The target is the ribosomal processing cysteine protease Prp: MTKAVFRKKEGLYINFEVNGHASYADSGNDIVCAGISTAVIMSINLLDKLIPDLFEVIQDDAVGYICLKNIEYSKMSTYDISIVTKIIDNLIETLESIQANYQNHLKVKIEN

The starting nanobody, numbered sequentially along its chain: QVQLQESGGGLVQPGGSLRLSCAASGSISSFVRLGWYRQDPGKGRELVALILGDDYIYYAGSVKGRFTISRDNAKNTVYLEMSSLKPEDTAVYYCNAARLVNRRPEQDFWGQGTQVTVSS

Backbone model:
């Protein structure tokens, strides 16, 4: 079971954490974990291109853990903030689509 | 430079308990990874337990339910409470800590290790 938690405060994403997505999980789960990992890594790479050095990533592939936190919104233009929101919204929507098709493999939660 | 010093190892009988401590020479509240690894002679280091981020905890399958990792930021100390010890838990146990340097790459620190021997 992979868990993805997104935290929001006053309409802005504060952080997100995805755990339990080890790349060599049990037989039959590899495709779902690969899809989750790809979606998360792609989204982080897009954020790196848009707002380099304005957030932190904690990653441990051996235990299947990724956390993005400490987004420095005070250093962003209104345009950058709007695009960051769209990237994270798109990640959530992608993960929710995976969850809908693989309910025993992924749980997505948004907390305020 | 942060230094890590392990203590609490020793000889214990099967089924026994030990508490390992890892004292840091500086604040551990800034570390994004705190953990314990172990190594048998002639083998690589094996992950035992981790604290990642604020409070995500991971245990290796071989120790889950028997070992507990924790930290005390006020004492700058990481603990590994080991119970129901088995001969296969015999190893040198290493404390590991990491923090961000320019977001990436992480800066790793390792202790000197403490021997745990489980034998009748």
């Amino acid at each position: 079971m992979t868990k993805a938690v997104f935290r929001k405060k006053e309409g802005l994403y504060i952080n997100f954490e995805v755990n339990g997505h080890a790349s060599y999980a049990d037989s039959g789960n590899d495709i779902v974990c690969a899809g989750i990992s790809t979606a998360v890594i792609m989204s982080i790479n897009l954020l790196d291109k848009l707002i380099p050095d304005l957030f932190e990533v904690i990653q441990d592939d051996a235990v299947g853990y990724i956390c993005l936190k400490n987004i420095e919104y005070s250093k962003m233009s209104t345009y950058d903030i709007s695009i960051v929101t769209k990237i994270i919204d798109n990640l959530i929507e992608t993960l929710e689509s995976i969850q809908a098709n693989y309910q025993n493999h992924l749980k997505v939660k948004i907390e305020n | 430079q942060v230094q890590l010093q392990e203590s609490g190892g020793g000889l214990v009988q099967p089924g026994g308990s030990l508490r390992l401590s890892c004292a840091a020479s500086g604040s551990i509240s800034s570390f994004v990874r705190l953990g314990w690894y172990r190594q048998d002679p002639g083998k690589g280091r094996e992950l035992v337990a981790l604290i990642l981020g604020d409070d995500y905890i991971y245990y290796a399958g071989s120790v889950k339910g028997r070992f507990t990792i924790s930290r005390d930021n006020a004492k700058n100390t990481v603990y590994l409470e080991m119970s129901s010890l088995k001969p296969e838990d015999t190893a040198v146990y290493y404390c590991n800590a990491a923090r961000l340097v320019n977001r990436r790459p992480e800066q790793d620190f390792w202790g000197q290790g403490t021997q745990v021997t489980v034998s009748s």

All the structures and binding effects here are computed predictions, not laboratory measurements.

## Variant 1: Y56L+R104I

We begin with the nanobody's Y56, which lies against target N19 and Y65, and its R104, which has no steady partner. With leucine and isoleucine in their places, predicted affinity falls, and the binder cannot be placed reliably. Perhaps leucine covers that patch less well than a flat ring.

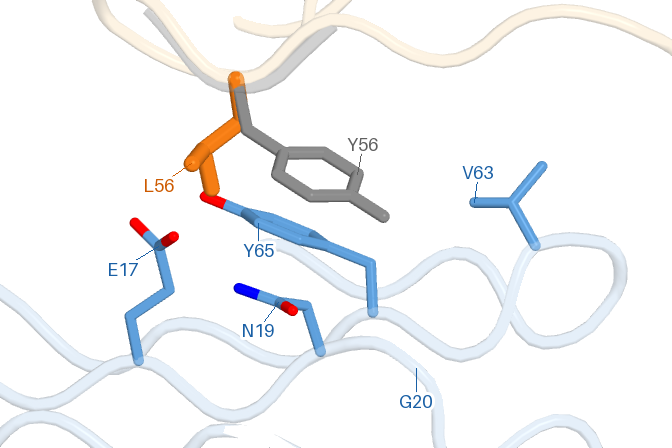
Y56L overlaid on the earlier pose near target N19 and Y65, with the old side chain gray, the new one orange and target residues blue. Here and below, any dashes link polar atoms that lie close in one sampled model; the text counts only contacts that most of the models share.

## Variant 2: V32A+L52K+L100F

Binder V32 touches target I58, L52 rests on target D60 and Y65, and L100 grazes target V57. This variant scores below the starting design. Its pose is uncertain, but shrinking one nonpolar contact and putting a charge in another could both cost packing.

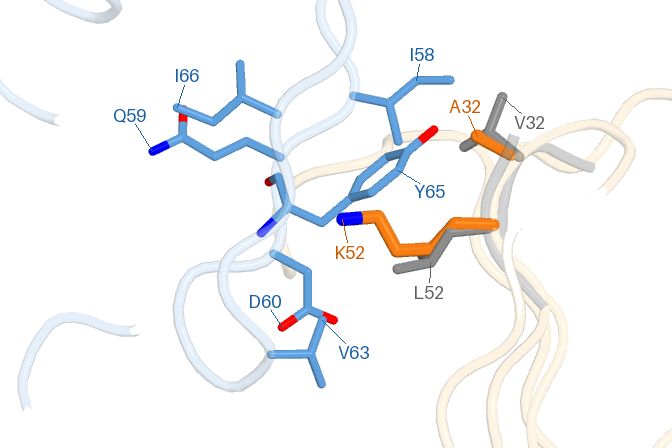
L52K+V32A on the earlier pose, with target I58, D60 and Y65.

## Variant 3: L50D+L52I

Now two CDR2 leucines change: L50, against target V63, and L52, against target D60 and Y65. The pair comes out behind in the prediction, with no dependable pose. An aspartate so near the target's acidic D60 may be repelled.

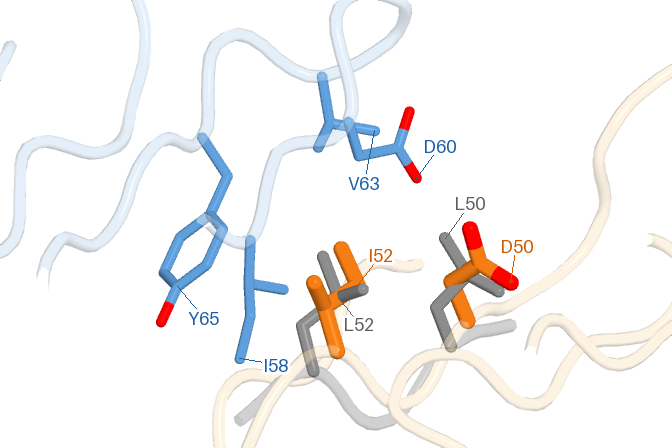
L52I+L50D beside target D60, V63 and Y65.

## Variant 4: V32L+L52N+R104T

Here the valine on target I58 grows, the leucine on target D60 and Y65 turns polar, and the unengaged R104 becomes threonine. Predicted affinity falls. Without a trustworthy structure, we can only suspect crowding at 32 or lost hydrophobic contact at 52.

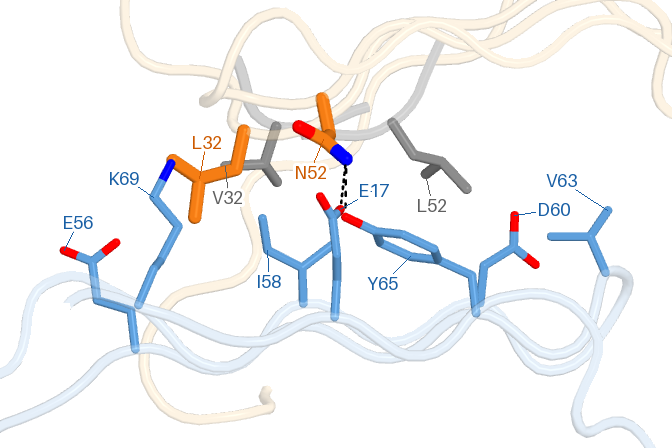
L52N+V32L with target I58, D60 and Y65.

## Variant 5: R33K+G53N

Binder R33 forms a salt bridge with target D60, while G53 only brushes target I58 and Y65. The variant scores above the start and becomes the working design.

Lysine keeps the bridge and also packs against D60. Asparagine settles against I58 and Y65 and hydrogen-bonds to target Y65 and K69. Elsewhere, binder R103 gains contact with target E56. Filling the space beside glycine plausibly helps, though we cannot divide the credit between the replacements.

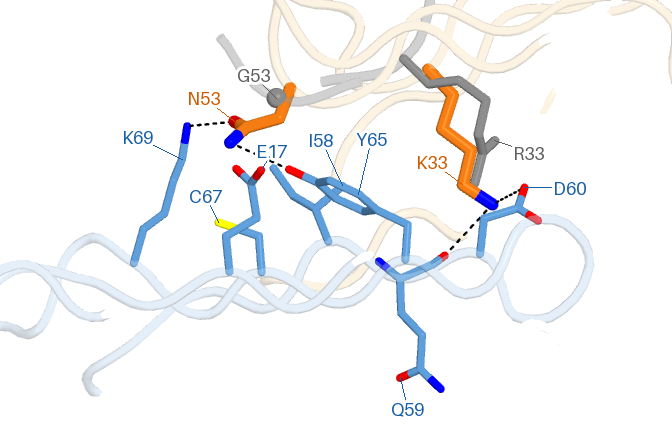
G53N+R33K among target I58, D60, Y65 and K69.

## Variant 6: L50Y+N53I+L100Y

Binder L50 now touches target D60 and V63, N53 bonds to target Y65 and K69, and L100 leans on target E56. Replacing all three makes predicted affinity fall sharply. No clear pose emerges; isoleucine cannot make asparagine's side-chain hydrogen bonds, and the tyrosines may be too bulky.

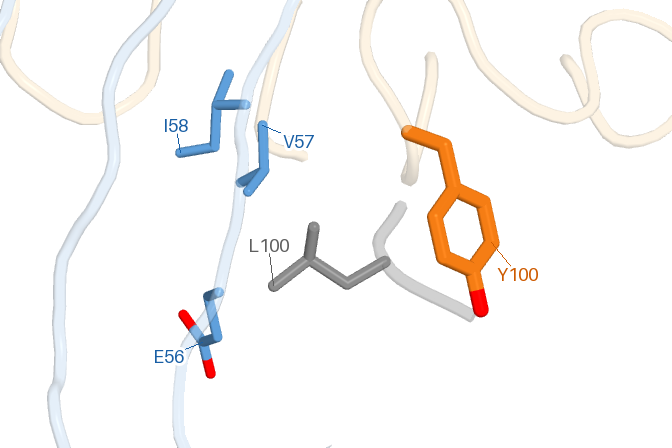
L100Y on the earlier pose, near target E56, V57 and I58.

## Variant 7: N53R+R103Q+P105R

N53 changes again, along with two CDR3 residues. R103 lies along target D53, F55 and E56, bonds to the backbone of D53 and V57, and salt-bridges to E72. Binder P105 touches target I58. The result scores far below the working design and has no reliable placement. One possibility is that arginine at 53 sits poorly beside the target's positive K69.

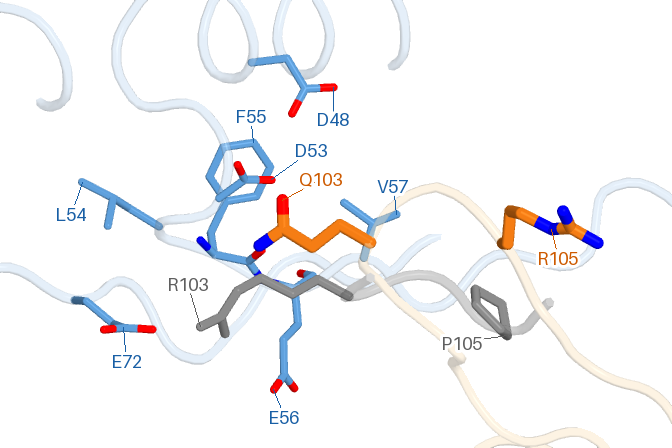
R103Q+P105R on the earlier pose, with target D53, E56, V57 and E72.

## Variant 8: F31M+N53G+N102T

Neither F31 nor N102 steadily touches the target, whereas N53 engages target I58, Y65 and K69. This combination comes out far behind in the prediction. The pose is unresolved, and removing the asparagine is the natural suspect, although the other replacements could alter loop shape.

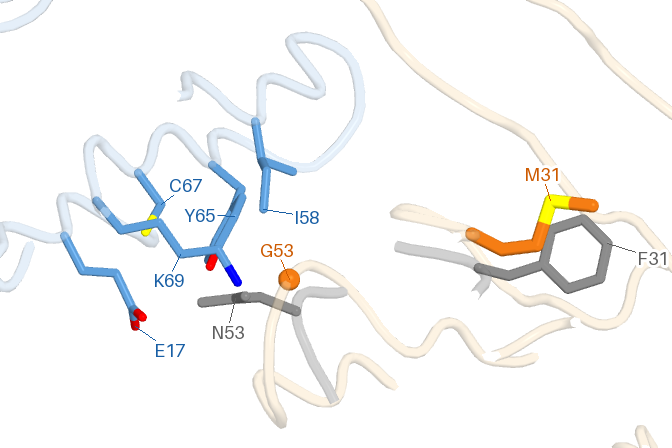
N53G+F31M with target I58, Y65 and K69.

## Variant 9: D54E+R103G+D108E

Binder D54 and D108 have no steady partners in the working design. R103 runs along target D53, F55, E56 and V57 and bridges to E72. Predicted affinity rises, and we carry all three replacements forward.

Glycine keeps only the backbone-to-backbone hydrogen bond with target V57, and binder L50 loses target V63. These contacts don't explain the gain, but they suggest that arginine's side chain is dispensable here.

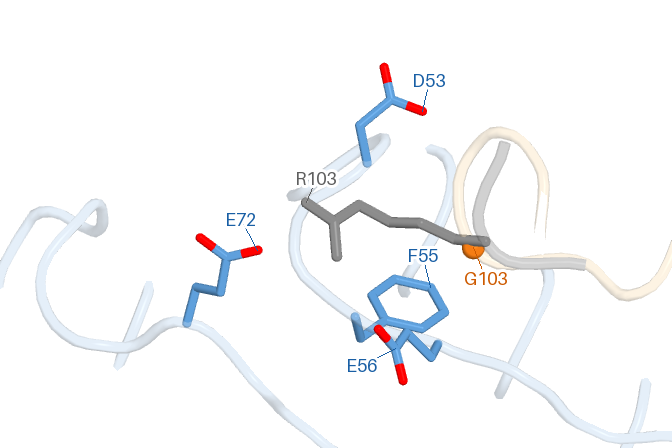
R103G beside target D53, F55, E56 and E72.

## Variant 10: N53G+P105D+E106T

We again remove the asparagine bonded to target Y65 and K69, now alongside P105, which skims target V57 and Q59, and the unengaged E106. The variant scores below the working design.

Glycine hardly reaches target I58 and Y65, and neither new CDR3 residue finds a partner. Binder K33 loses a hydrogen bond to target Q59's backbone, and L50 loses target D60. As in variant 8, the missing asparagine probably matters.

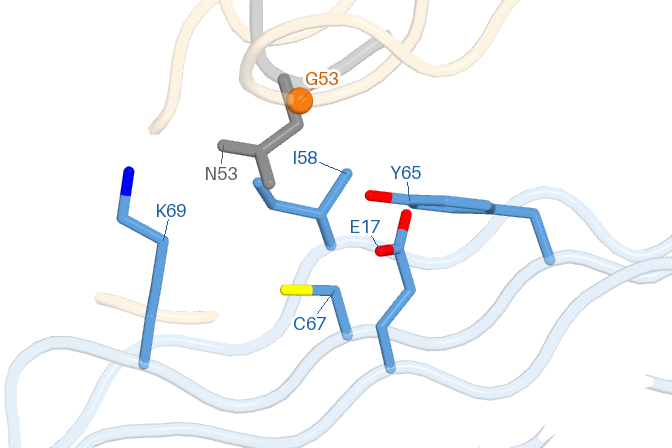
N53G near target I58, Y65 and K69.

## Variant 11: L50V+N53I

Binder L50 rests against target D60, and N53 against target I58, Y65 and K69. With valine and isoleucine there, predicted affinity falls steeply, leaving no convincing pose. A branched, nonpolar residue at 53 likely suits those hydrogen-bonding partners poorly, though the shorter valine may contribute.

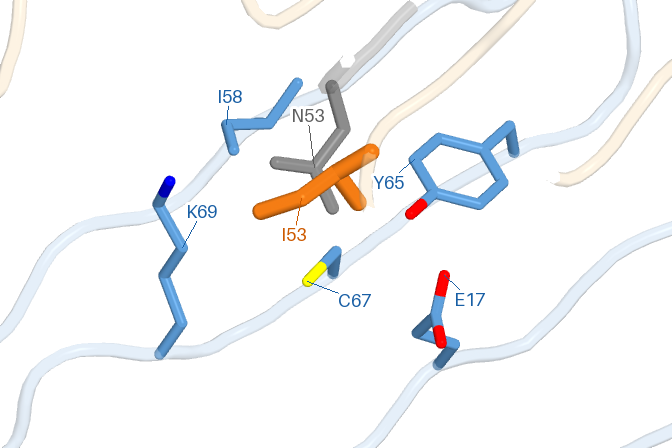
N53I with target I58, Y65, C67 and K69.

## Variant 12: K33R+N53L+P105M

Binder K33 holds target D60 and the backbone of Q59, N53 bonds to target Y65 and K69, and P105 makes only glancing contact. This set comes out far behind in the prediction.

Arginine keeps the salt bridge but not the backbone bond. Leucine lies against target I58 and C67 without hydrogen bonds, and methionine adds little. Binder L100 gains target I58, while L50 loses target D60. Nonpolar packing apparently cannot repay the lost polar contacts.

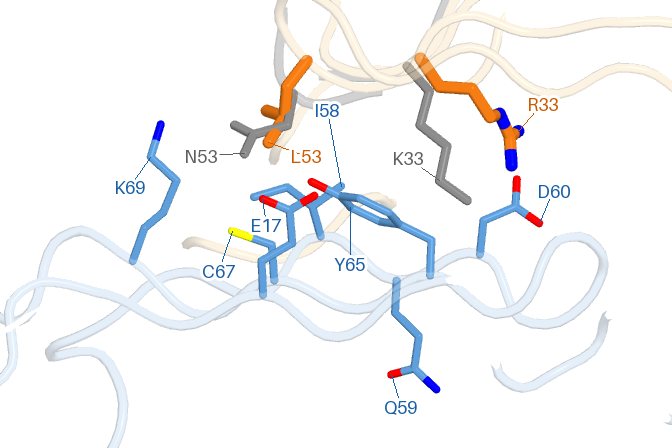
N53L+K33R among target I58, Q59, D60 and C67.

## Variant 13: L52I+G103Y+P105L

Binder L52 spans target D60, V63 and Y65, G103 pairs with the backbone of target V57, and P105 grazes target V57 and Q59. Predicted affinity is about unchanged, so the working design stays.

Isoleucine retains only Y65, and L105 has no steady contact. Binder L50 also loses target D60, and N53 its packing against Y65. Meanwhile, tyrosine keeps the backbone bond and adds target D53 and F55, and binder K33 gains packing against D60. Gains and losses may cancel.

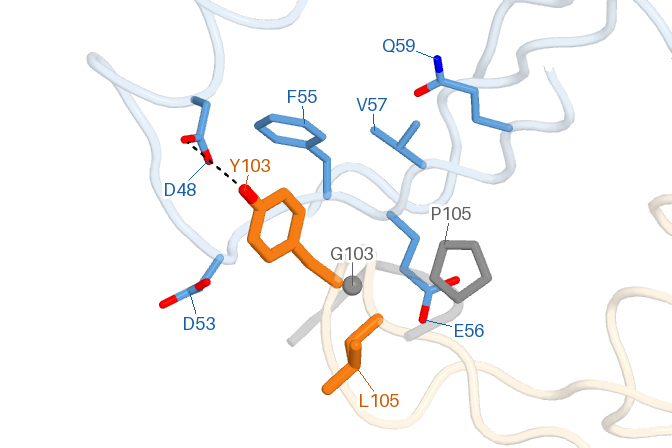
G103Y+P105L near target D53, F55, V57 and Q59.

## Variant 14: V32Y+Y56T+L100H

Each replaced residue has a target partner: I58 for V32, N19 and Y65 for Y56, and E56 for L100. The variant scores far below the working design, and its placement is doubtful. Threonine may be too short to stand in for the ring, while tyrosine at 32 may crowd I58.

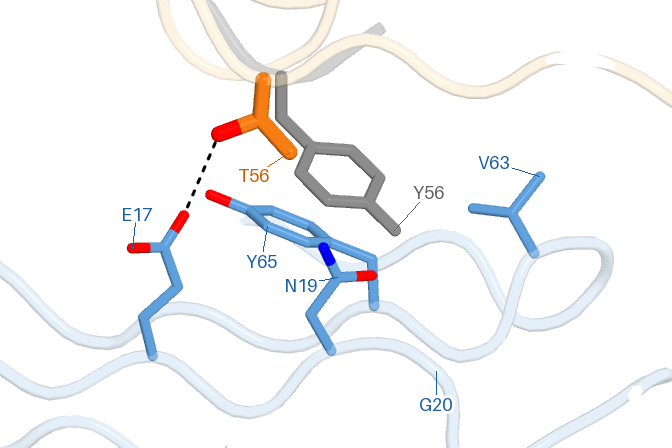
Y56T beside target N19 and Y65.

## Variant 15: L52Y+Y58N+P105I

Binder L52 and Y58 share target V63, with L52 also reaching target D60 and Y65; P105 sits at the fringe. Predicted affinity falls a long way. There is no firm pose to inspect, but enlarging 52 while removing the ring at 58 could spoil the fit around V63.

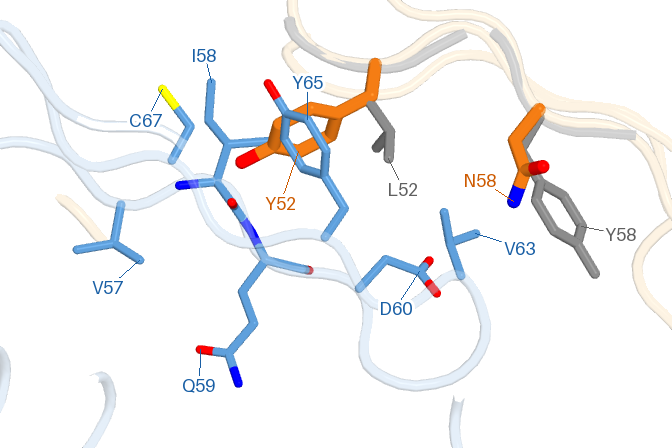
L52Y+Y58N on the earlier pose, with target D60, V63 and Y65.

## Variant 16: Y56S+R104N

Binder Y56 covers target N19 and Y65. R104, unengaged at the start, now salt-bridges to target D48 and touches V57. Shortening both puts the variant far behind in the prediction. The complex is poorly defined, presumably because these small polar residues replace neither the ring nor the charge.

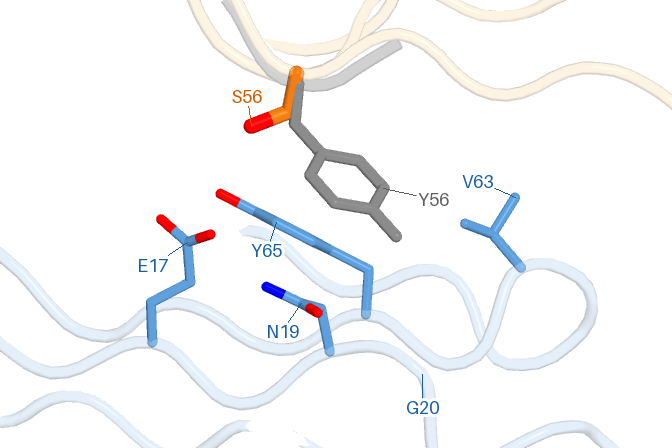
Y56S on the earlier pose, near target N19 and Y65.

## Variant 17: L52D+L100S+G103H

Here we replace the leucine on target D60, V63 and Y65, the leucine on target E56, and the glycine paired with target V57. The result scores far below the working design, without a credible pose. Putting aspartate into a packed site beside D60 is a likely cost.

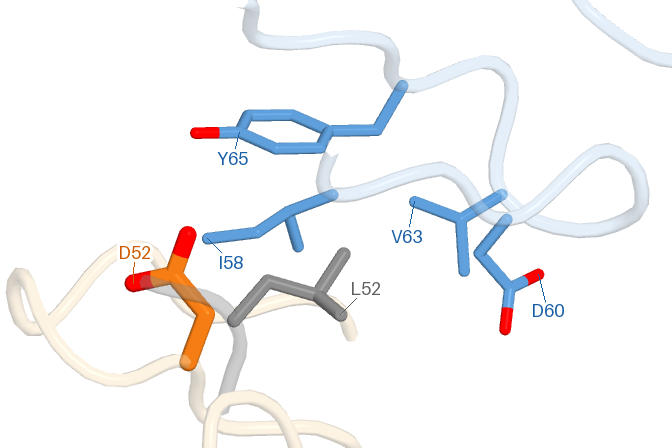
L52D on the earlier pose, among target D60, V63 and Y65.

## Variant 18: N102R+P105E+Q107E

Binder N102 just reaches target D53, P105 skims target V57 and Q59, and Q107 has no steady partner. Predicted affinity rises, and this becomes the working design.

R102 now lies against the acidic D53, while neither glutamate makes steady contact. Binder R104 gains packing against target I44 and a hydrogen bond to N45, though L50 loses target D60. Charge complementarity and a better-seated CDR3 may both help, but no replacement is isolated.

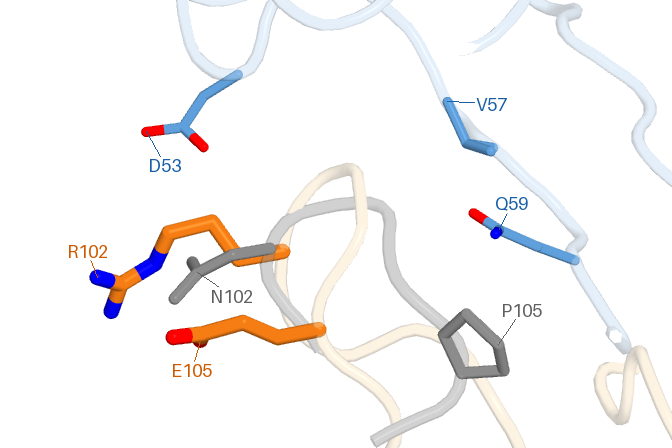
N102R+P105E with target D53, V57 and Q59.

## What the predictions favor

The best design carries R33K+G53N+D54E+N102R+R103G+P105E+Q107E+D108E. It scores far above the start, with a confidently predicted interface.

Its sequence is: QVQLQESGGGLVQPGGSLRLSCAASGSISSFVKLGWYRQDPGKGRELVALILNEDYIYYAGSVKGRFTISRDNAKNTVYLEMSSLKPEDTAVYYCNAARLVRGREEEEFWGQGTQVTVSS

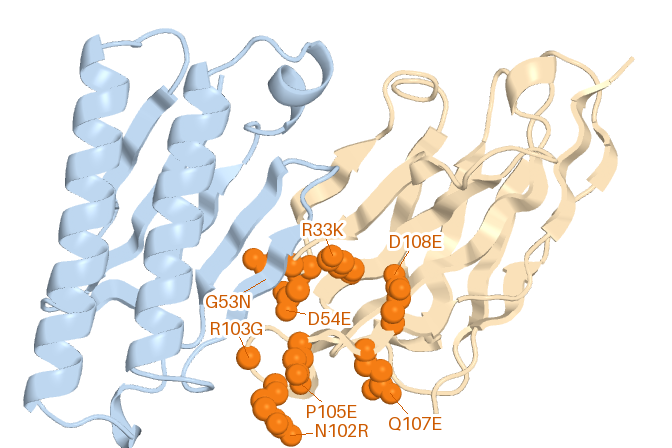
The whole final complex, with the target pale blue, the binder pale orange and side chains that differ from the start as orange spheres.

So what does Prp want? Along its strands, the predictions favor modest hydrophobic residues: binder V32 on target I58, L52 on target D60, V63 and Y65, and L100 on target E56. They also favor keeping the binder's rings, Y56 over target N19 and Y65, and Y58 over target V63.

The preferred polar anchors are binder K33, reaching target D60 and the Q59 backbone, and binder N53, bonding to target Y65 and K69. In CDR3, position 103 pairs with target V57 through its backbone and tolerates very different side chains. Flanking it, R102 meets target D53, and R104 meets target I44, N45, D48 and V57.

Because the replacements come in groups, these preferences are inferences. Still, the predictions argue against replacing the binder's N53, shrinking its tyrosines at 56 and 58, or putting a charged, polar or bulky residue at 52.